Fitting a helical minibinder to a MarR family regulator

A surface rich in leucine, valine and aromatic side chains, interspersed with acidic and other polar groups, sets a binder two tasks: to cover the nonpolar carbon, and to supply partners for the polar atoms it takes out of water. The site considered here is such a surface, on a DNA-binding MarR family transcriptional regulator from Actinomycetes.

Target sequence: MALYSQVDREVARALHRRFGLWLSEFLALAACAAAPCGEMRMQDLTDAVHLNQSSVSRLVGRLERTQLTERRICECDRRGVYTGITEYGLKVFREAAPVYEAALREAFQRASADPHLAPVVHALRNAEIPDTASETTAPPQ

Starting binder, 80 residues: DHKYEELAFLYSILRHYQFILSPKQVAEFILDIIDNSEELSEAVREDDDLEDAVEAVRRNGGNRRDLRRLQKAMRRVLRR

Predicted complex (target, then binder):
Amino acid sequence: MALYSQVDREVARALHRRFGLWLSEFLALAACAAAPCGEMRMQDLTDAVHLNQSSVSRLVGRLERTQLTERRICECDRRGVYTGITEYGLKVFREAAPVYEAALREAFQRASADPHLAPVVHALRNAEIPDTASETTAPPQ
Amino acid sequence: DHKYEELAFLYSILRHYQFILSPKQVAEFILDIIDNSEELSEAVREDDDLEDAVEAVRRNGGNRRDLRRLQKAMRRVLRR
Repeated sequence: MALYSQVDREVARALHRRFGLWLSEFLALAACAAAPCGEMRMQDLTDAVHLNQSSVSRLVGRLERTQLTERRICECDRRGVYTGITEYGLKVFREAAPVYEAALREAFQRASADPHLAPVVHALRNAEIPDTASETTAPPQ
Repeated sequence: DHKYEELAFLYSILRHYQFILSPKQVAEFILDIIDNSEELSEAVREDDDLEDAVEAVRRNGGNRRDLRRLQKAMRRVLRR
């Protein structure tokens, strides 16, 4: 599917050049940061970052080696492995997030050149509001 | 196929914007896109689990659990 691959490539380039992060690494940090207690099971992380199990294992290994995440083991479930974002991982995530958001916005805006997807892009433009999505902004819909 | 191209784009929206927008905002966009595409609506109806996931988002107005369920269903359909 060419369109979403193009979006991924554009966003990945921005993250890699500025932070040395792969897109999958950033998405894993984002998922953990949004999770309760900053940690996720490996299976749930696989679902969140859209990678197969072997790719997620490699990803987690890289994140641990760079100290962005740490392994946590549930004592009640010896097969339950959790990945938890560290303080350093949170710092990197917070610095990278605005670059990711800007790159993502530009990538989807560029996708608007495809008239088949124009209605989707119009909806996204109307939703470009700050993280505090409680503001009432026109237009409706 | 054209409908799977639209589904892949919808999945990309869900995958990325869940980290930027509130669950309610993401749900509104996802449902609006589905409602404005005959092909995408057909693709959703062709898979019971995907249809159930979409209906859950519609019924509950969009929460993190329902969106995760929807993301998982979309990924399963697209991995074929």

The structures are predictions, and every change in binding comes from a computational assessment of them, not from measurement. At the start, the binder's first helix makes most of the contacts, while its second lies against the target's Val120 to Ala127. Each mutant is made from the running best, initially the starting design, and compared with it.

F29Q/R64D leaves predicted binding essentially unchanged, and neither change is kept. Phe29, in the binder's second helix, rests on the target's Ala123, Leu124 and Ala127, whereas glutamine retains only Ala127. Arg64, in the binder's fifth helix, only grazes the target, and aspartate finds no lasting partner. The aromatic ring at position 29 appears dispensable.

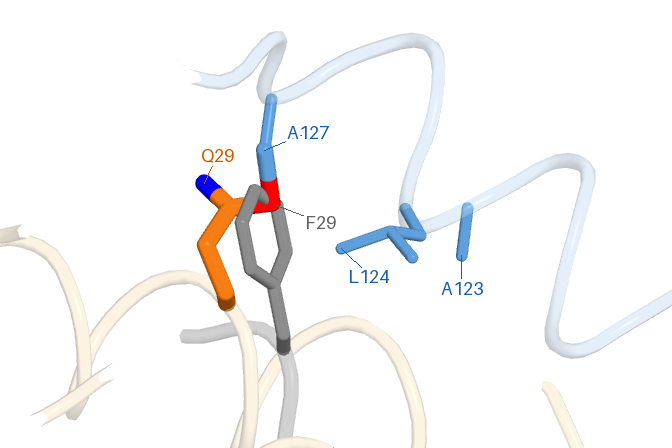
F29Q near target Ala123, Leu124 and Ala127, with the old side chain gray, the new one orange and target residues blue. Only one of the repeated predictions is pictured each time, with dashes for its possible hydrogen bonds; the description keeps to bonds found in a majority of the models.

Y17H/L21I is predicted to destabilize the complex and is discarded. The binder's Tyr17, in the first helix, lies against the target's Leu104, Phe108 and Leu124, while its loop residue Leu21 has no regular contact. The mutant cannot be placed reliably on the target. A smaller, more polar ring may suit this nonpolar patch poorly, although the loop change could contribute.

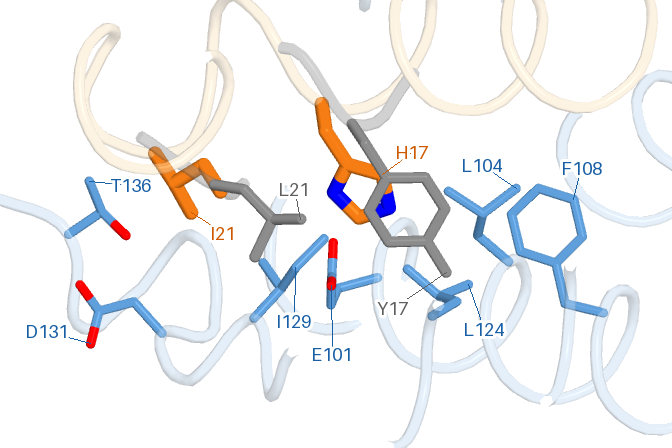
Y17H/L21I with target Leu104, Phe108 and Leu124.

With Y11F, predicted binding is about the same, so tyrosine stays. Tyr11 of the binder's first helix touches the target's His50 and hydrogen-bonds to it. Phenylalanine lacks the hydroxyl and holds no consistent contact, which suggests that this interaction contributes little.

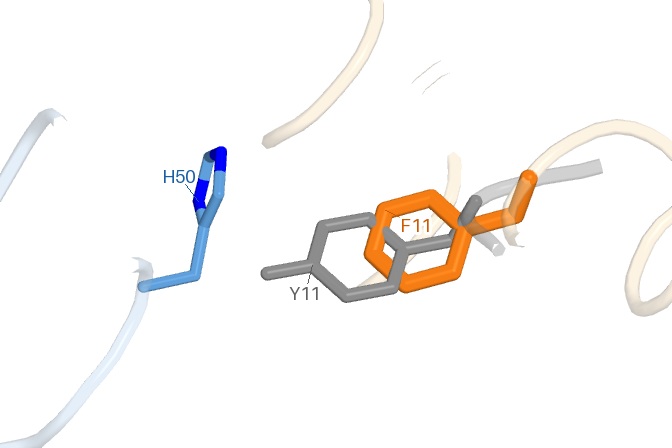
Y11F beside target His50.

F19K/F29Y is inferior by the score and is set aside. The binder's Phe19, late in the first helix, covers the target's Leu27, Ala30 and Ala31. Lysine would bring a charge to that nonpolar surface, while Tyr29 adds a hydroxyl near the target's Ala123 and Leu124. Either could be costly, but the model finds no dependable arrangement in which to tell.

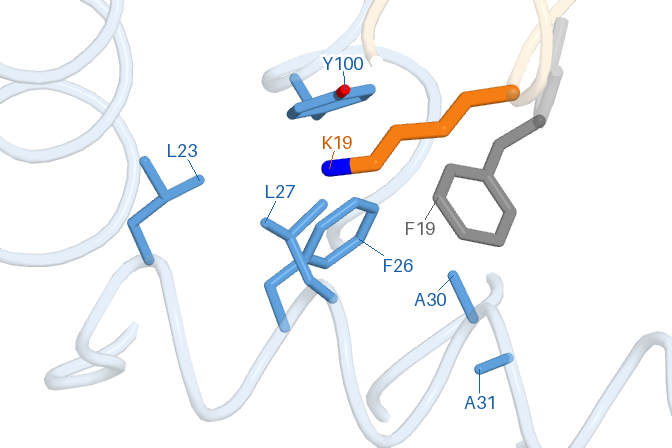
F19K, laid onto the earlier design's pose, near target Leu27, Ala30 and Ala31.

E6Q/Y17F has no appreciable effect on predicted binding and is not retained. In the binder's first helix, Glu6 leans on the target's His116, and glutamine instead hydrogen-bonds to that residue's backbone. Phe17 keeps the tyrosine's contacts and also reaches the target's Ile129, so the hydroxyl at position 17 seems unnecessary.

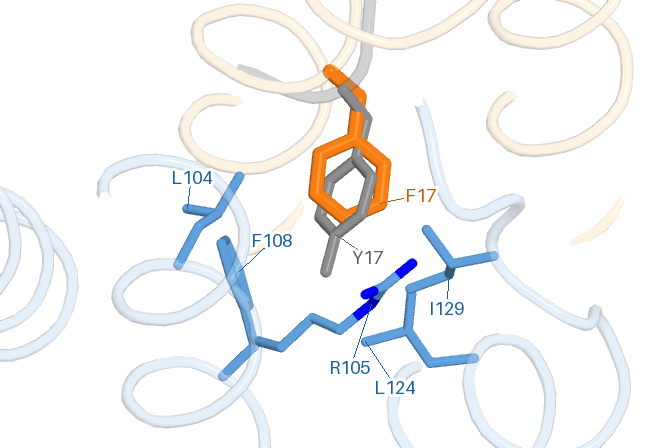
Y17F among target Leu104, Phe108, Leu124 and Ile129.

S12F/I13L also scores about level, leaving the running best in place. Both positions are in the binder's first helix. Ser12 touches the target's Tyr4, and phenylalanine extends that contact to Val7 and Leu104, while Leu13 trades the target's Phe108 for Leu124. Meanwhile the binder's His16 loses the target's Leu23, and its Phe29 loses Ala127. Gains and losses may simply cancel.

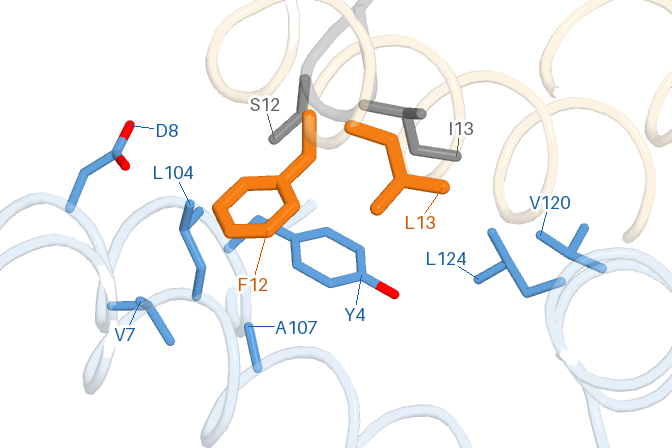
S12F/I13L with target Tyr4, Val7, Leu104 and Leu124.

I20H/D32V is predicted to impair binding and is dropped. Ile20, at the end of the binder's first helix, sits against the target's Tyr100 and Glu101, whereas Asp32, in its second helix, only brushes Ala123. The mutant's placement is uncertain. Replacing the well-seated isoleucine with a polar ring is the likelier cause, though the pairing prevents a firm assignment.

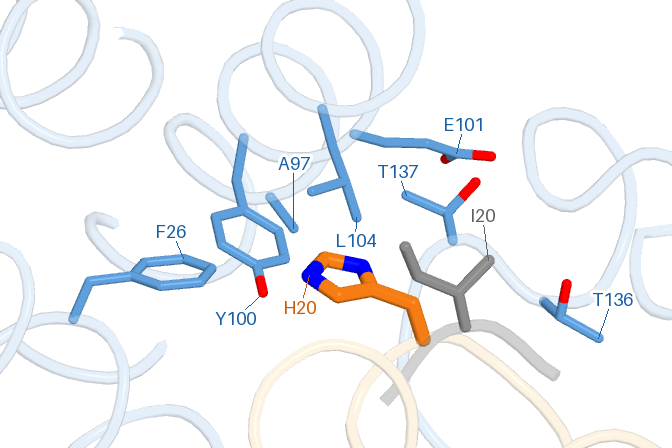
I20H beside target Tyr100 and Glu101.

S12W reduces predicted binding, and serine is kept. Where the binder's small Ser12 met the target's Tyr4, there is now a double ring, and no trustworthy complex emerges. Since phenylalanine was accommodated here alongside I13L, the space probably admits some bulk, but not that of tryptophan.

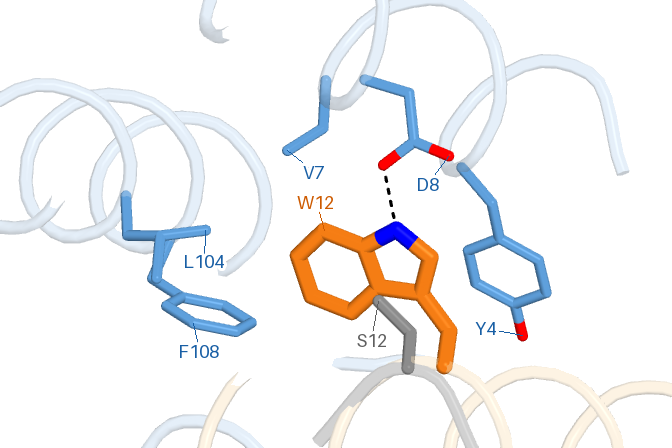
S12W near target Tyr4, Val7 and Phe108.

E6Q/F29I is predicted to stabilize the complex and becomes the running best. The binder's Gln6 again hydrogen-bonds to the backbone of the target's His116, and now also touches Val120. Its amide can donate a hydrogen bond, as a carboxylate cannot. The binder's Ile29 gives up the target's Ala123 but keeps Leu124 and Ala127. E6Q brought no gain when paired with Y17F, so the credit here belongs to the combination.

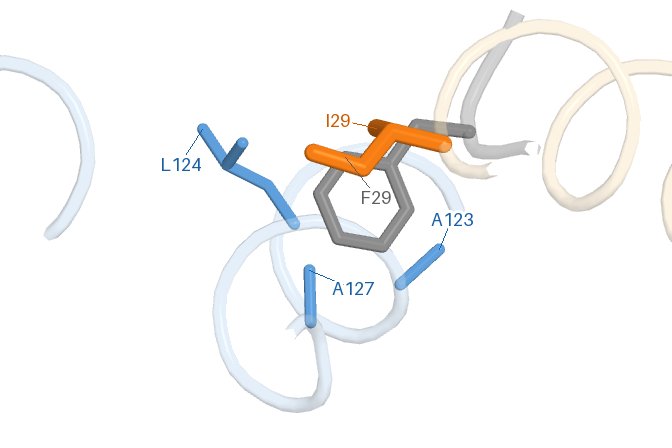
F29I against target Ala123, Leu124 and Ala127.

With I20M/L78K the modelled interface deteriorates, and both changes are rejected. The binder's Met20 keeps the target's Tyr100 but loses Glu101, and its Tyr17 slips off Leu124. In the binder's fifth helix, Leu78 hardly reached the target, whereas lysine touches and hydrogen-bonds to the target's Tyr4. That new bond apparently cannot offset the poorer packing along the first helix.

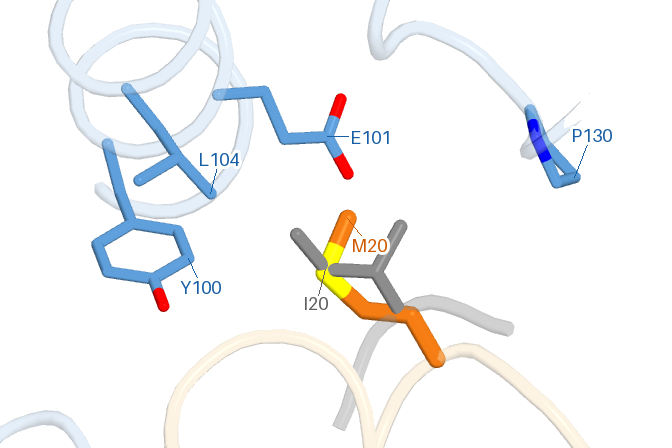
I20M near target Tyr100, Glu101 and Leu104.

F19I/K72F makes little difference to predicted binding and is not carried forward. The binder's Ile19 still meets the target's Leu27 and Ala30, exchanging Ala31 and Ala48 for Tyr100. In the binder's fifth helix, Phe72 touches the target's Asp47 but cannot form the lysine's salt bridge. The binder also shifts, bringing its Tyr17 into a hydrogen bond with the target's Glu128, which may compensate.

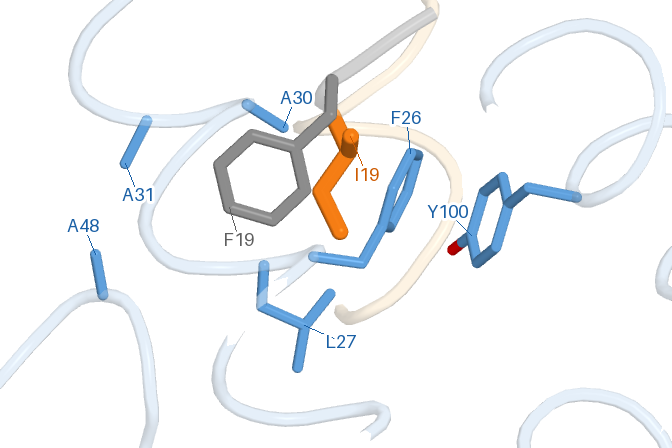
F19I with target Leu27, Ala30 and Tyr100.

I13S/R68K is predicted to destabilize the complex and is discarded, with no reliable binding arrangement found. In the running best, the binder's Ile13 contacts the target's Phe108 and Leu124, which a small, polar serine would leave poorly covered. That is a more plausible cause than the conservative change at binder Arg68, a fifth-helix residue that only skims the target's Asp47.

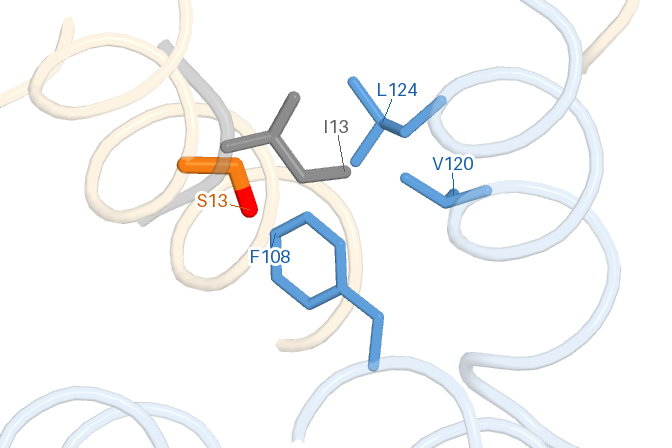
I13S near target Phe108, Val120 and Leu124.

A8E leaves predicted binding unchanged, so alanine remains. Ala8, in the binder's first helix, makes only glancing contact with the target's Tyr4. The longer glutamate approaches the target's Ala2 and Tyr4 without settling against either.

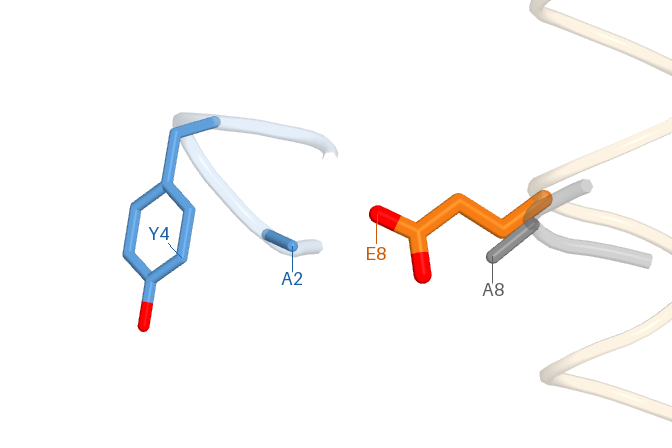
A8E beside target Ala2 and Tyr4.

F9L is predicted to improve binding greatly and becomes the running best. Phe9, in the binder's first helix, is surrounded by the target's Val7, Phe108, Ala111, Leu117, Val120 and Val121. Leucine keeps Phe108, Leu117 and Val120 and adds Leu3, while the binder's Ser12 comes to rest on the target's Tyr4 and Phe108. The smaller side chain probably lets the helix seat more snugly, an example of fit mattering more than the extent of one residue's contacts.

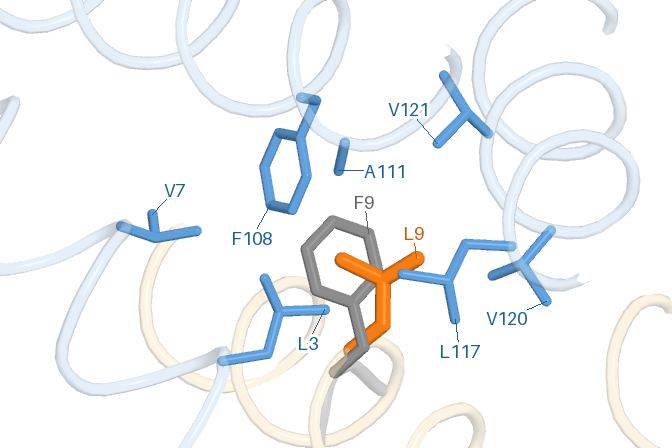
F9L among target Leu3, Phe108, Leu117 and Val120.

Q6N/I33L is far inferior by the score and is rejected. Asparagine is one methylene shorter than the binder's Gln6, and it loses both the hydrogen bond to the backbone of the target's His116 and the contact with Val120. In the binder's second helix, Leu33 keeps the target's Val120 but lets go of Ala123. Both changes look conservative, yet reach and branching seem to matter here.

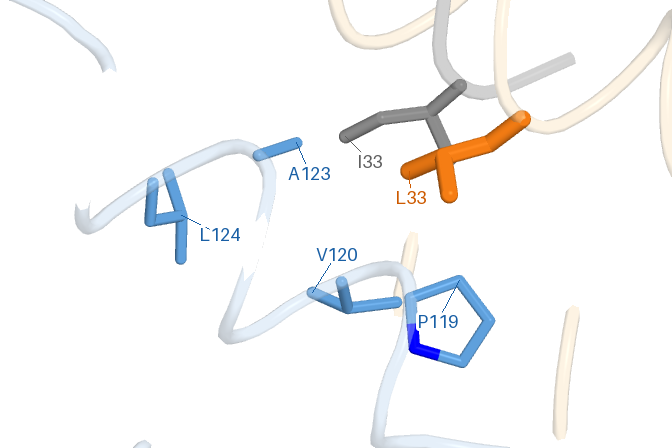
I33L near target Val120 and Ala123.

With A8E/S22P the modelled interface improves, and the pair joins the running best. This time the binder's Glu8 lies against the target's Leu3 and Tyr4 and hydrogen-bonds to the backbone of Leu3, though its Ile29 loses the target's Leu124. Binder position 22, in the loop after the first helix, has no persistent contact as serine or proline. A8E alone was neutral before F9L, so Leu9 may position the glutamate better, or proline may help by stiffening the loop.

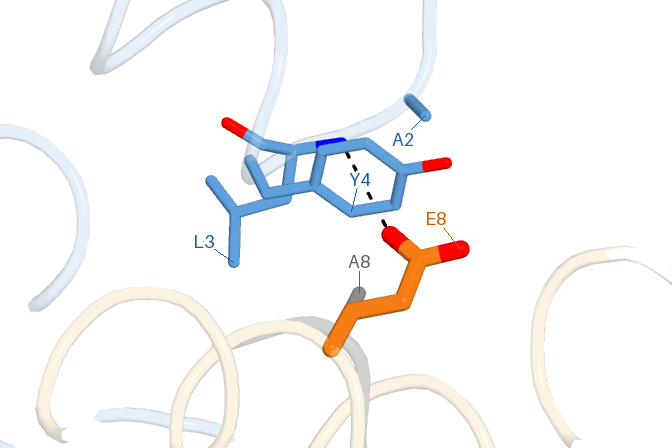
A8E with target Ala2, Leu3 and Tyr4.

Y17T/I33R sharply reduces predicted binding and is not kept. The binder's Thr17 loses the ring's contacts with the target's Leu104, Phe108 and Leu124. Its Arg33 leaves the target's Val120 and Ala123 to hydrogen-bond with the backbone of His116, while the binder shifts and Gln6 loses that same partner. Two nonpolar anchors are removed together, and the new polar contact appears a poor substitute.

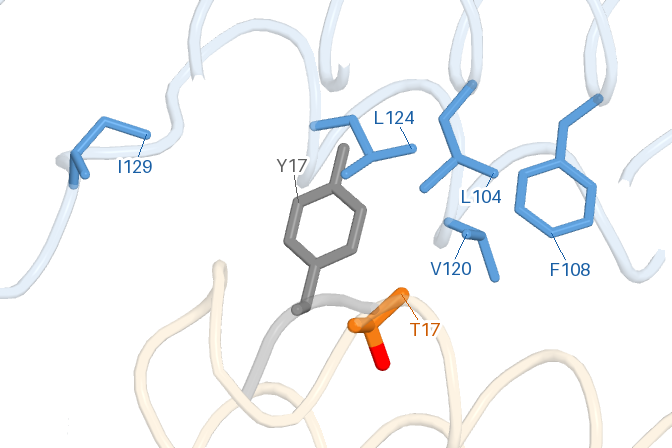
Y17T near target Leu104, Phe108 and Leu124.

H16F is predicted to impair binding severely, so histidine stays. The side chain of His16, in the binder's first helix, hydrogen-bonds to the target's Asp8 and Tyr100. Phenylalanine keeps the backbone hydrogen bond to Tyr100 and spreads onto the target's Val7, Asp8 and Leu23, but its ring can replace neither side-chain bond. Covering a carboxylate without giving it a partner is probably expensive. The binder's Phe19 also loses the target's Leu27.

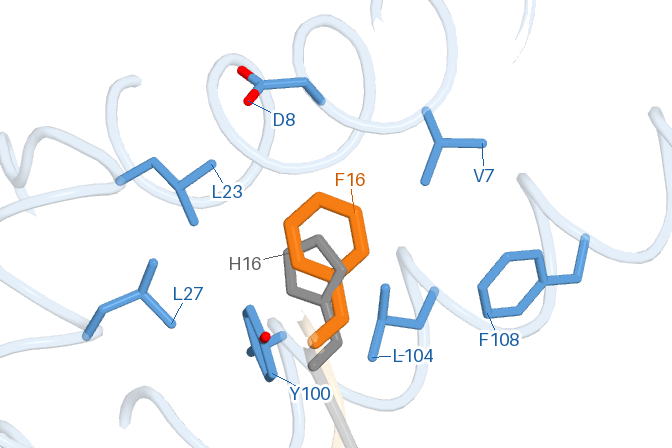
H16F among target Asp8, Leu23, Tyr100 and Leu104.

With Y17L/F19P the modelled interface deteriorates markedly, and the mutant is discarded. The binder's Leu17 only just reaches the target's Leu124, leaving Leu104 and Phe108. Pro19 still touches the target's Leu27, but proline lacks a backbone NH and may distort the helix, consistent with the binder's Ile20 losing the target's Tyr100 and Glu101. The two effects cannot be separated.

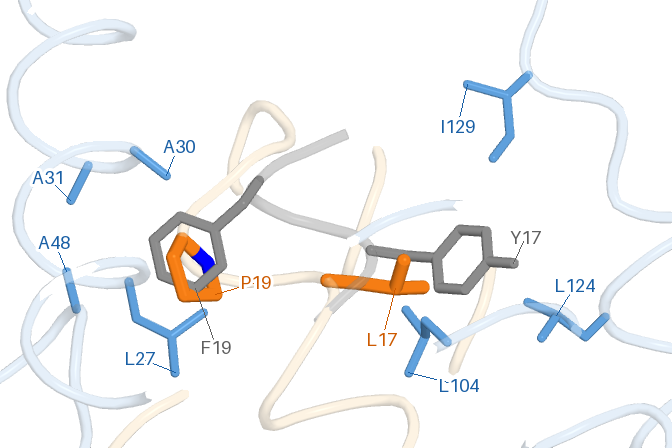
Y17L/F19P with target Leu27, Leu104 and Leu124.

The best design overall is therefore E6Q/A8E/F9L/S22P/F29I. Its interface is modelled with confidence, and its predicted binding is far better than that of the starting design.

Final sequence: DHKYEQLELLYSILRHYQFILPPKQVAEIILDIIDNSEELSEAVREDDDLEDAVEAVRRNGGNRRDLRRLQKAMRRVLRR

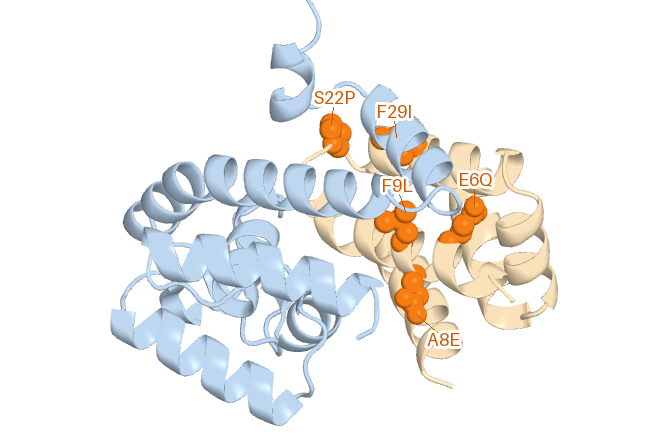
The whole final complex, with the target pale blue, the binder pale orange and the side chains that differ from the start as orange spheres.

For this target, the predictions favor a first helix that combines closely fitted nonpolar side chains with a few well-placed polar ones. The clearest preferences come from single changes: leucine over phenylalanine at binder position 9, against the target's Phe108, Leu117 and Val120, and histidine at position 16, to satisfy the target's Asp8 and Tyr100. Paired changes suggest tyrosine or phenylalanine at binder position 17, an aliphatic residue at 13, a sizeable nonpolar one at 19, and isoleucine at 20, 29 and 33. Binder Gln6 and Glu8 reach the target's backbone at His116 and Leu3, and Pro22 accompanies them in the loop. The predictions argue against tryptophan at binder position 12 and phenylalanine at 16 and, less directly, against shortening residue 6 or 17, placing proline at 19, or putting polar and charged groups at the nonpolar anchors 13, 19, 20 and 33.